Nanobody mutations against a bacterial DUF1844 domain-containing protein

A helical serine, flanked by leucines and methionines, was the most distinctive residue of this site on a bacterial DUF1844 domain-containing protein. Four residues of the starting nanobody gathered around it. All structures and binding outcomes here were computed, and none was measured in the lab.

Target sequence: MDAKEEVLNREKESEENSKKRESENQIPPLKMSFSLFISSLGMQALMHLGEIVNPLTNKKEQDLKQAKQTIDILEILEQKTKGNLDKDEEQMLKNLLYEVMMKYVEKNK

Starting nanobody: QVQLVESGGGLVQPGRSLRLSCAASGYYLGLFDVAWYRQAPGKQRELVASITYGGSTNYADSVKGRFTISRDNGKNTVYLQMNSLKPEDTAVYYCNVPEIDYWGQGTQVTVSS

Folding the sequences together gives this model.
């Protein structure tokens, strides 16, 4: 009963949020959002950390110099965007930085 | 650049299983909640299962105990394991990232004797 209500409420909220975003954004032709932008950097960092396969080669490969450079970019973004992100964006960037930094420490001996 | 691609659909007999995959390219899917929806002909799209970035799962009552959503962040992929399939599971299945309103093209699942 509670799970059924929760699933239904999530569906309603998801549909409403989608329509609301479309209405507010009227003309986003490409729609690169900040969330997509940092998630693409996150994928690059994690691929260089050897944590995600490269979809073109199906291989995990490690380049800690490139990983560090991408992590540094993410840290700069965190500083420069402080106070200017919505709740979801801020939490996403925080979660990503935690993950990539932890993996970097693990891999960098 | 940015894509979300479903695969794994097909024609199967009742009682059989299928595993659907939802693979992202161009961005790290592990930062996002992901949902599977389905749409039968002439019906509205309905939520089937969801998984949060933290791993919490939810299911529609009609699929509880038969379907399992999971994620493999190392492959940048979310899965829907569908067991004990029934004719009423016949639909196009869509993968969705609600936070950015991103949808794949869908994969057809047909359960028929």
């Amino acid at each position: 009963m509670d799970a059924k209500e929760e699933v239904l409420n999530r569906e309603k909220e998801s549909e409403e949020n989608s329509k609301k975003r479309e209405s507010e954004n009227q003309i986003p032709p490409l729609k690169m959002s900040f969330s997509l932008f940092i998630s693409s950097l996150g994928m690059q960092a994690l691929m260089h950390l050897g944590e995600i396969v490269n979809p073109l080669t199906n291989k995990k490969e490690q380049d800690l110099k490139q990983a560090k450079q991408t992590i540094d970019i993410l840290e700069i973004l965190e500083q420069k965007t402080k106070g200017n992100l919505d709740k979801d964006e801020e939490q996403m960037l925080k979660n990503l930085l935690y993950e990539v930094m932890m993996k970097y420490v693990e891999k960098n001996k | 650049q940015v894509q979300l691609v479903e695969s794994g659909g097909g024609l199967v007999q009742p009682g059989r299983s299928l595993r659907l995959s939802c693979a992202a390219s161009g961005y790290y899917l592990g930062l996002f909640d992901v949902a599977w929806y389905r749409q039968a002909p002439g019906k509205q799209r309905e939520l089937v299962a969801s998984i949060t970035y933290g791993g919490s799962t939810n299911y529609a009552d009609s699929v509880k105990g038969r379907f399992t959503i999971s994620r493999d962040n190392g492959k940048n992929t979310v899965y829907l394991q569908m067991n004990s399939l029934k004719p009423e599971d016949t639909a196009v299945y869509y993968c969705n990232v609600p936070e950015i309103d991103y949808w794949g093209q869908g994969t057809q699942v047909t359960v028929s004797s």

Numbering is sequential along each chain, without an antibody scheme. The serine was the target's Ser39, met by the nanobody's CDR1 residues Tyr27, Tyr28, Leu31 and Phe32. In CDR3, Ile100 rested on the target's Leu36, while framework Gly74 made a backbone hydrogen bond with the target's Val53. Every mutation was in the nanobody, and each mutant was compared with the reference, meaning the best design up to that point.

1. Glu99Lys in CDR3 was predicted to improve binding. The glutamate had only grazed the target's Met92, whereas the lysine formed a salt bridge with the target's Asp88, and the pose shifted. Replacing a negative charge with a positive one near that aspartate probably explained the gain. This mutant became the reference.

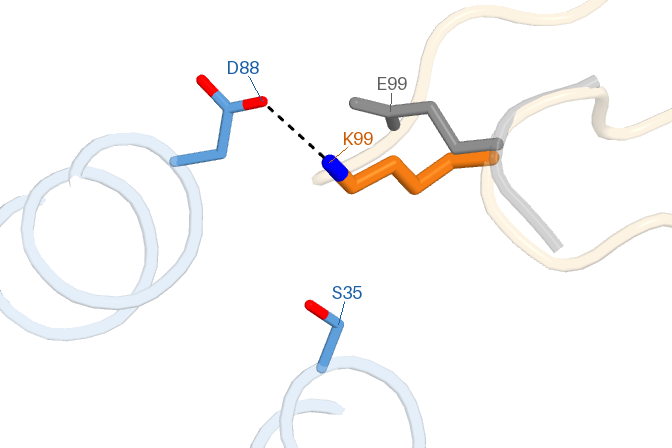
Glu99Lys near the target's Ser35 and Asp88, with the old binder laid onto the new pose (old side chain gray, new one orange, target residues blue). Here and below, any dashes link polar atoms that lie close in one sampled model; the discussion ignores those that don't recur across predictions.

2. Tyr28Leu in CDR1 ranked far lower. The tyrosine had packed against the target's Met43, Leu46, Ile52 and Glu99 and hydrogen-bonded to that glutamate. Leucine kept the backbone hydrogen bond to Ser39 and still touched Met43 and Leu46, but lost Ile52 and Glu99 as the pose moved. Hydrophobicity apparently could not replace the ring's reach and its hydroxyl.

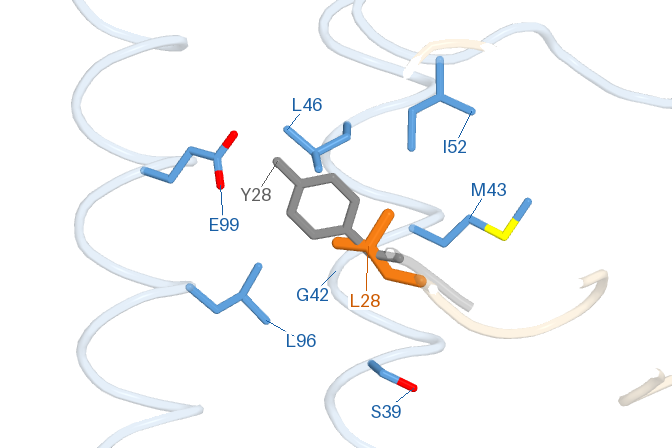
Tyr28Leu among the target's Ser39, Met43, Leu46, Ile52 and Glu99.

3. Tyr28Lys was predicted to bind far more weakly. No reliable pose emerged, so its contacts could not be read. A lysine might in principle pair with the target's Glu99, but a charged, flexible chain was probably a poor substitute for a ring lying against methionine, leucine and isoleucine.

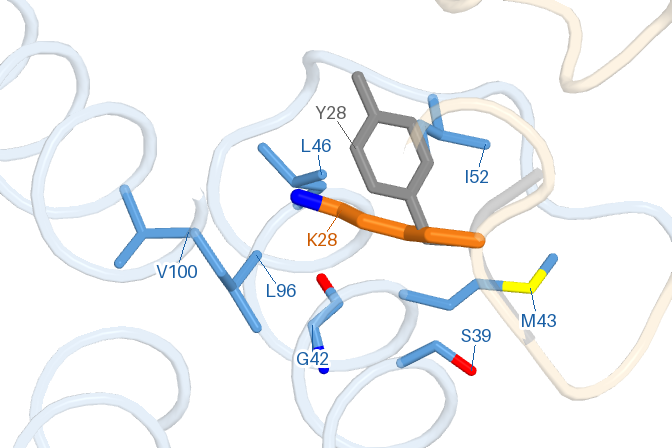
Tyr28Lys laid onto the earlier design's pose, near the target's Met43, Leu46 and Ile52.

4. Leu31Pro with Phe32Tyr, both in CDR1, gave a large predicted loss. Leucine had touched the target's Ser39, Met92 and Leu96, and proline retained only Met92. Tyrosine kept the phenylalanine's packing on Ser39 and Met92 and hydrogen-bonded to the backbone of Ser35, in a shifted pose. Proline may have constrained the loop, or the hydroxyl may have displaced it, but the two effects could not be separated.

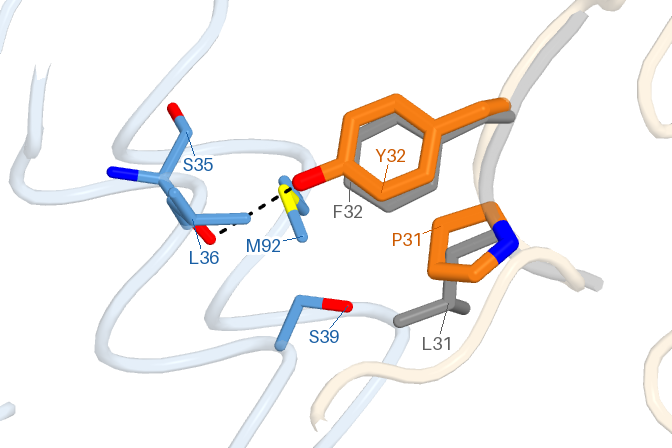
Leu31Pro and Phe32Tyr by the target's Ser35, Ser39 and Met92, with the old binder laid onto the new pose.

5. Lys99Arg left predicted binding about the same. Arginine preserved the salt bridge to the target's Asp88, packed on Asp88 and Met92, and added a hydrogen bond to Ser35 as the pose shifted. The positive charge seemed to matter more than the group carrying it. Lysine stayed in the reference.

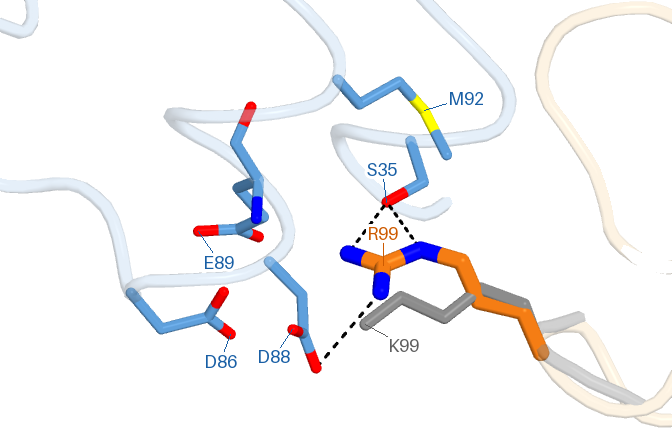
Lys99Arg near the target's Ser35, Asp88 and Met92, with the old binder laid onto the new pose.

6. Tyr27Arg in CDR1 was predicted to impair binding. Like the tyrosine, arginine packed on the target's Leu36 and Ser39, and it also reached Ser40 and hydrogen-bonded to the Leu36 backbone. Elsewhere, the nanobody's Asn76 gained contact with Met43, but its Val2 left Leu30 and its Tyr28 stopped packing on Glu99. An aromatic ring probably suited this uncharged surface better and helped seat its neighbours.

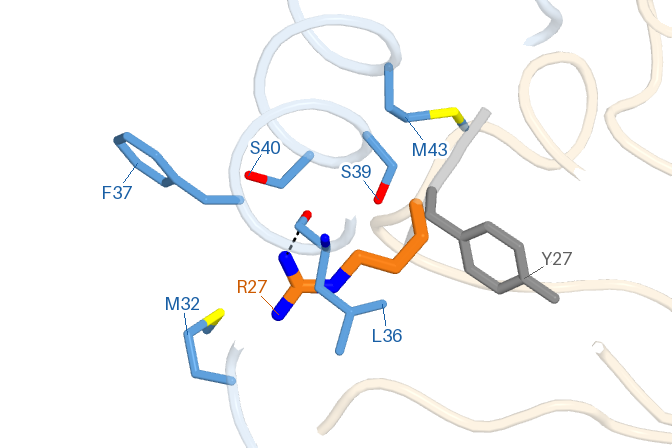
Tyr27Arg beside the target's Leu36, Ser39 and Ser40.

7. Tyr102Asp in CDR3 ranked higher. The tyrosine had hardly reached Leu30, in a target loop, while the aspartate packed against it in a shifted pose. Aspartate is no natural partner for leucine, so the contact explained little, though removing a bulky ring may have let the nanobody settle differently. The mutation joined Lys99 in the reference.

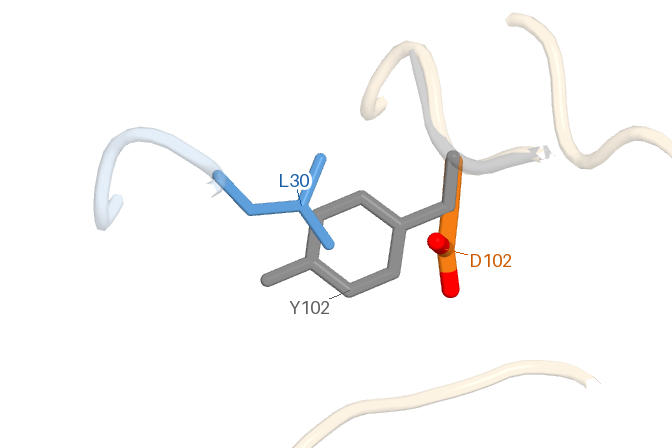
Tyr102Asp next to the target's Leu30, with the old binder laid onto the new pose.

8. Leu31Phe was predicted to bind much worse. Phenylalanine touched the same target residues as leucine: Ser39, Met92 and Leu96. The nanobody's Tyr28, however, lost both its hydrogen bond and its packing with the target's Glu99, despite gaining a backbone hydrogen bond to Ser39. The larger ring probably crowded the tyrosine out of its preferred position.

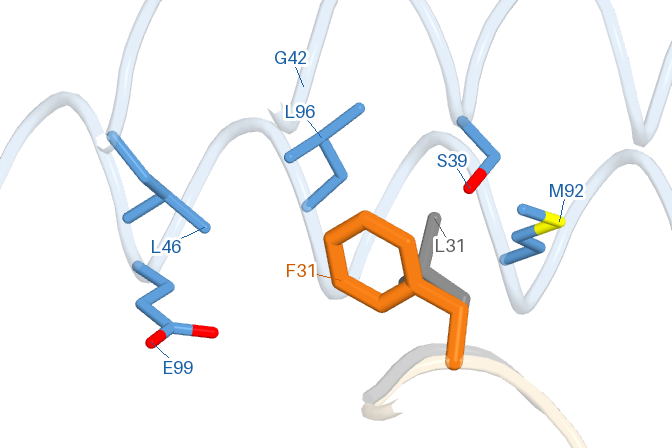
Leu31Phe among the target's Ser39, Met92, Leu96 and Glu99.

9. Asp101Ser in CDR3 made no clear difference to the ranking. The aspartate's hydrogen bond to the target's Ser14 disappeared, and serine only brushed Leu30. That bond seemed to contribute little, as is common where water can take a polar partner's place. The reference kept Asp101.

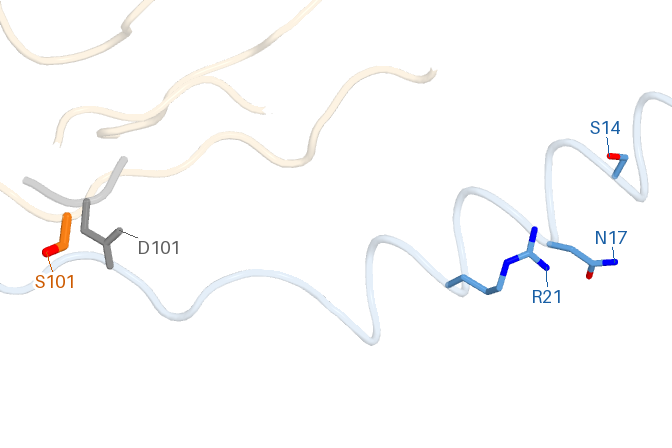
Asp101Ser near the target's Ser14, Asn17 and Arg21.

10. Asp33Leu in CDR1, together with Asp102Gly, was predicted to weaken binding. Asp33 had formed a salt bridge with the target's Arg10, and leucine found no lasting partner. Glycine gave up most of Asp102's contact with the target's Leu30. Either loss could have been responsible.

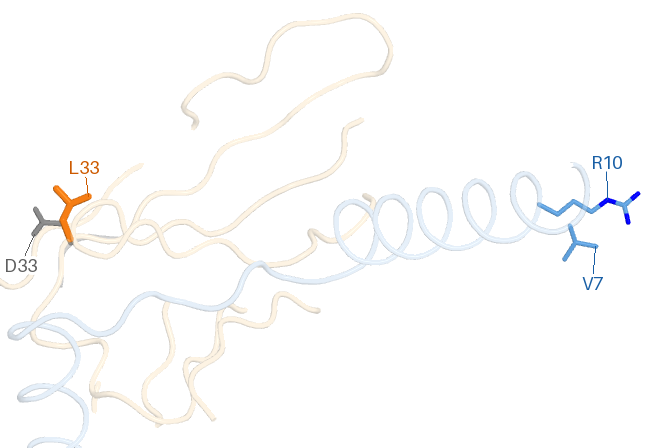
Asp33Leu beside the target's Val7 and Arg10.

11. Thr57Trp in CDR2 ranked level with the reference and was not kept. Neither side chain made steady contact with the target, although the nanobody's Arg45 picked up packing on the target's Glu15. The added hydrophobic surface apparently had nothing to lie against.

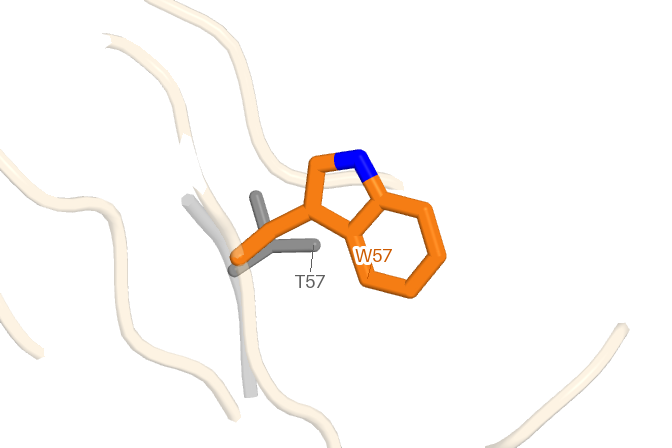
Thr57Trp, with no target residue close enough to be drawn.

12. Pro98Tyr in CDR3 was predicted to bind about equally well. Both residues packed on the target's Arg10. The nanobody's Asp101 gained a hydrogen bond to Asn17, while its Val2 lost contact with Leu30. The position seemed to accept a large ring without benefiting from it, and proline remained.

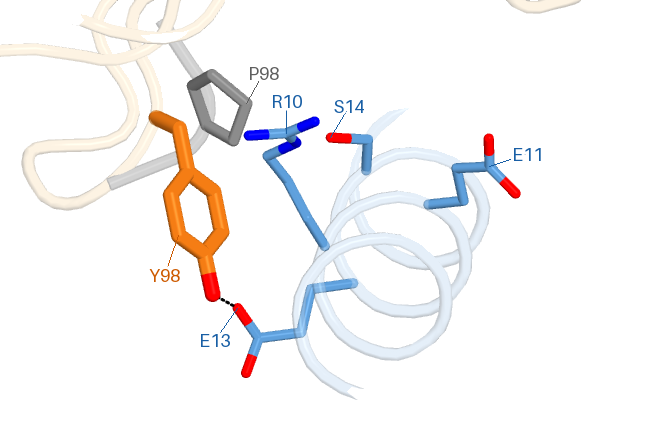
Pro98Tyr near the target's Arg10, Glu11 and Ser14.

13. Leu31Ala with Phe32His brought a predicted gain. Alanine let go of the target's Ser39 but still touched Met92 and Leu96. Histidine kept the packing on Ser39 and Met92, lost that on Ser35, and added a hydrogen bond to Ser39. The nanobody's Tyr27 now reached Ser40, and its Tyr28 reached Leu96. Smaller side chains may have let CDR1 sit closer, though neither mutation could be credited alone. Both entered the reference.

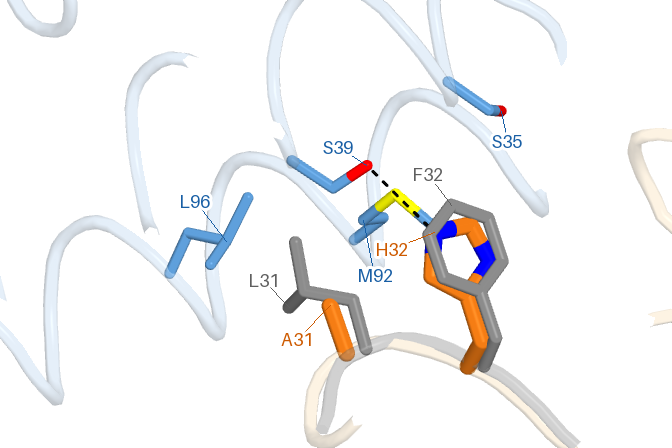
Leu31Ala and Phe32His by the target's Ser35, Ser39, Met92 and Leu96.

14. Ser50His in CDR2, combined with Asp101Ile, ranked far lower. Position 50 merely traded a faint touch on the target's Glu11 for one on Val7. Asp101, which by then had a salt bridge to Arg21 as well as its Ser14 hydrogen bond, gave way to an isoleucine packed on Leu36. The nanobody's Tyr27 also lost Ser40, and its Asp102 lost Leu30. Since serine had been tolerated at 101 earlier, the lost charge may not have been the whole cause, and either bulkier residue could have disturbed the fit.

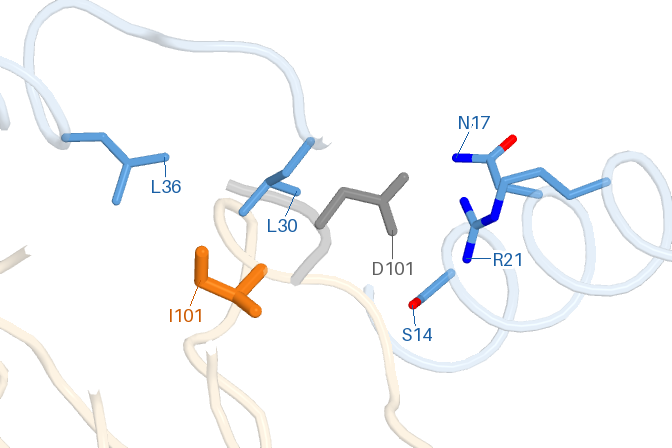
Asp101Ile among the target's Ser14, Arg21, Leu30 and Leu36.

15. Tyr28Arg was predicted to impair binding severely. The tyrosine had spanned the target's Met43, Leu46, Ile52, Leu96 and Glu99, and with arginine no dependable pose was found. As with lysine, a possible charge pair with Glu99 apparently could not compensate for removing the ring from this mostly hydrophobic patch.

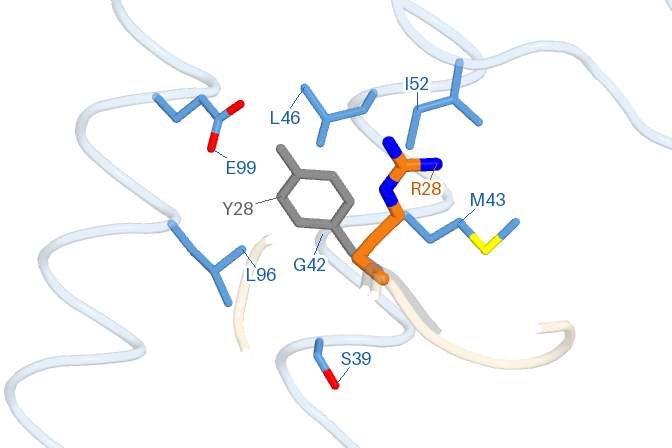
Tyr28Arg laid onto the earlier design's pose, near the target's Met43, Leu46, Ile52, Leu96 and Glu99.

16. Gly26Asn with His32Tyr, both in CDR1, was predicted to bind worse. Glycine had skimmed the target's Ser40 and Met43, and asparagine made a backbone hydrogen bond to Ser40. Tyrosine kept the histidine's contacts and added a hydrogen bond to the Ser35 backbone. However, the pose shifted, and the nanobody's Val2 left Leu36 while its Ala31 left Leu96. The lost packing may have outweighed the new bonds, with either mutation a possible cause.

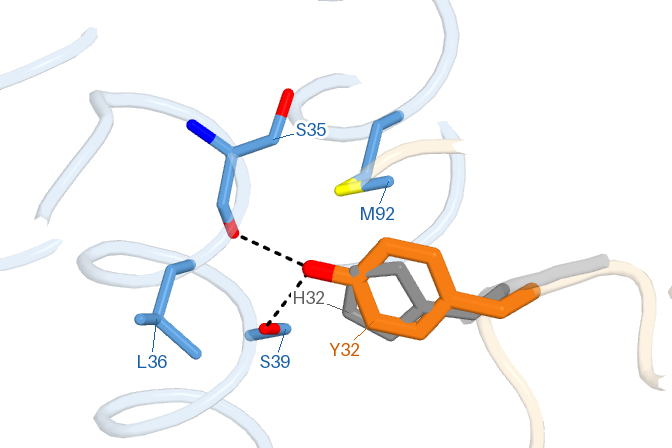
His32Tyr near the target's Ser35, Leu36, Ser39 and Met92.

17. His32Arg produced a large predicted loss. Arginine hydrogen-bonded to the target's Ser39 and to Ser35, including its backbone, and still touched Met92. But the histidine's packing on Ser39 was gone, the pose moved, and the nanobody's Tyr27 lost Ser40. A long, charged chain probably fitted this space less well than a compact ring, despite its extra hydrogen bonds.

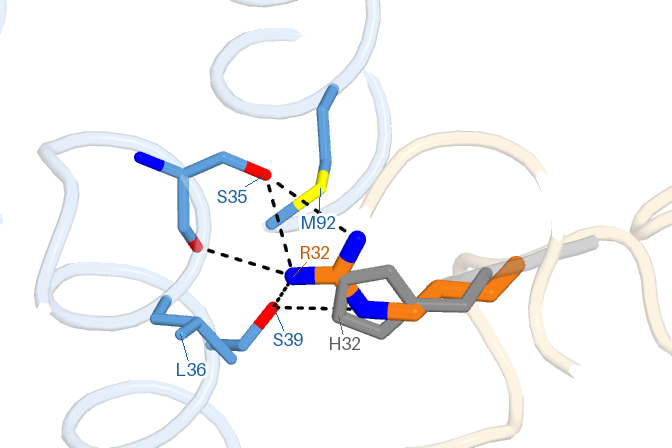
His32Arg beside the target's Ser35, Leu36, Ser39 and Met92.

The best design overall was mutant 13, carrying Leu31Ala, Phe32His, Glu99Lys and Tyr102Asp. It ranked far above the starting nanobody, and its interface was predicted with confidence.

Final nanobody: QVQLVESGGGLVQPGRSLRLSCAASGYYLGAHDVAWYRQAPGKQRELVASITYGGSTNYADSVKGRFTISRDNGKNTVYLQMNSLKPEDTAVYYCNVPKIDDWGQGTQVTVSS

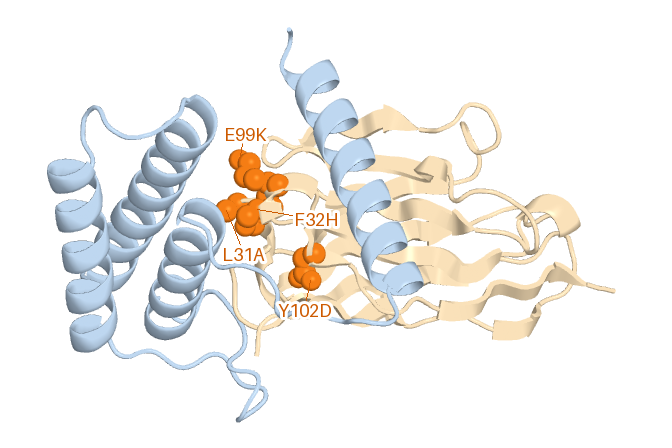
The whole final complex, with the target pale blue, the binder pale orange and the side chains that differ from the start as orange spheres.

For this target, the predictions favored an interface carried by CDR1. Tyrosine at nanobody position 28 was the clearest requirement, with its backbone bonded to the target's Ser39, its ring on Met43, Leu46, Ile52 and Leu96, and a hydrogen bond to Glu99. Tyrosine was also preferred to arginine at 27, against Leu36. Beside Ser39 and Met92, the best combination was a small residue at 31 and a compact, hydrogen-bonding ring at 32.

In CDR3, the predictions favored lysine or arginine at 99 near the target's Asp88, although the final model showed packing there instead of a salt bridge, with the like-charged Arg10 nearby. Aspartate was preferred to tyrosine at 102. The aspartates at 33 and 101 were reasonable to keep, though neither was shown to be essential, and added bulk at 57 or 98 brought nothing. The changes to avoid were replacing Tyr28, enlarging residue 31, and putting long, positively charged side chains at 27, 28 or 32, even where they offered new hydrogen bonds.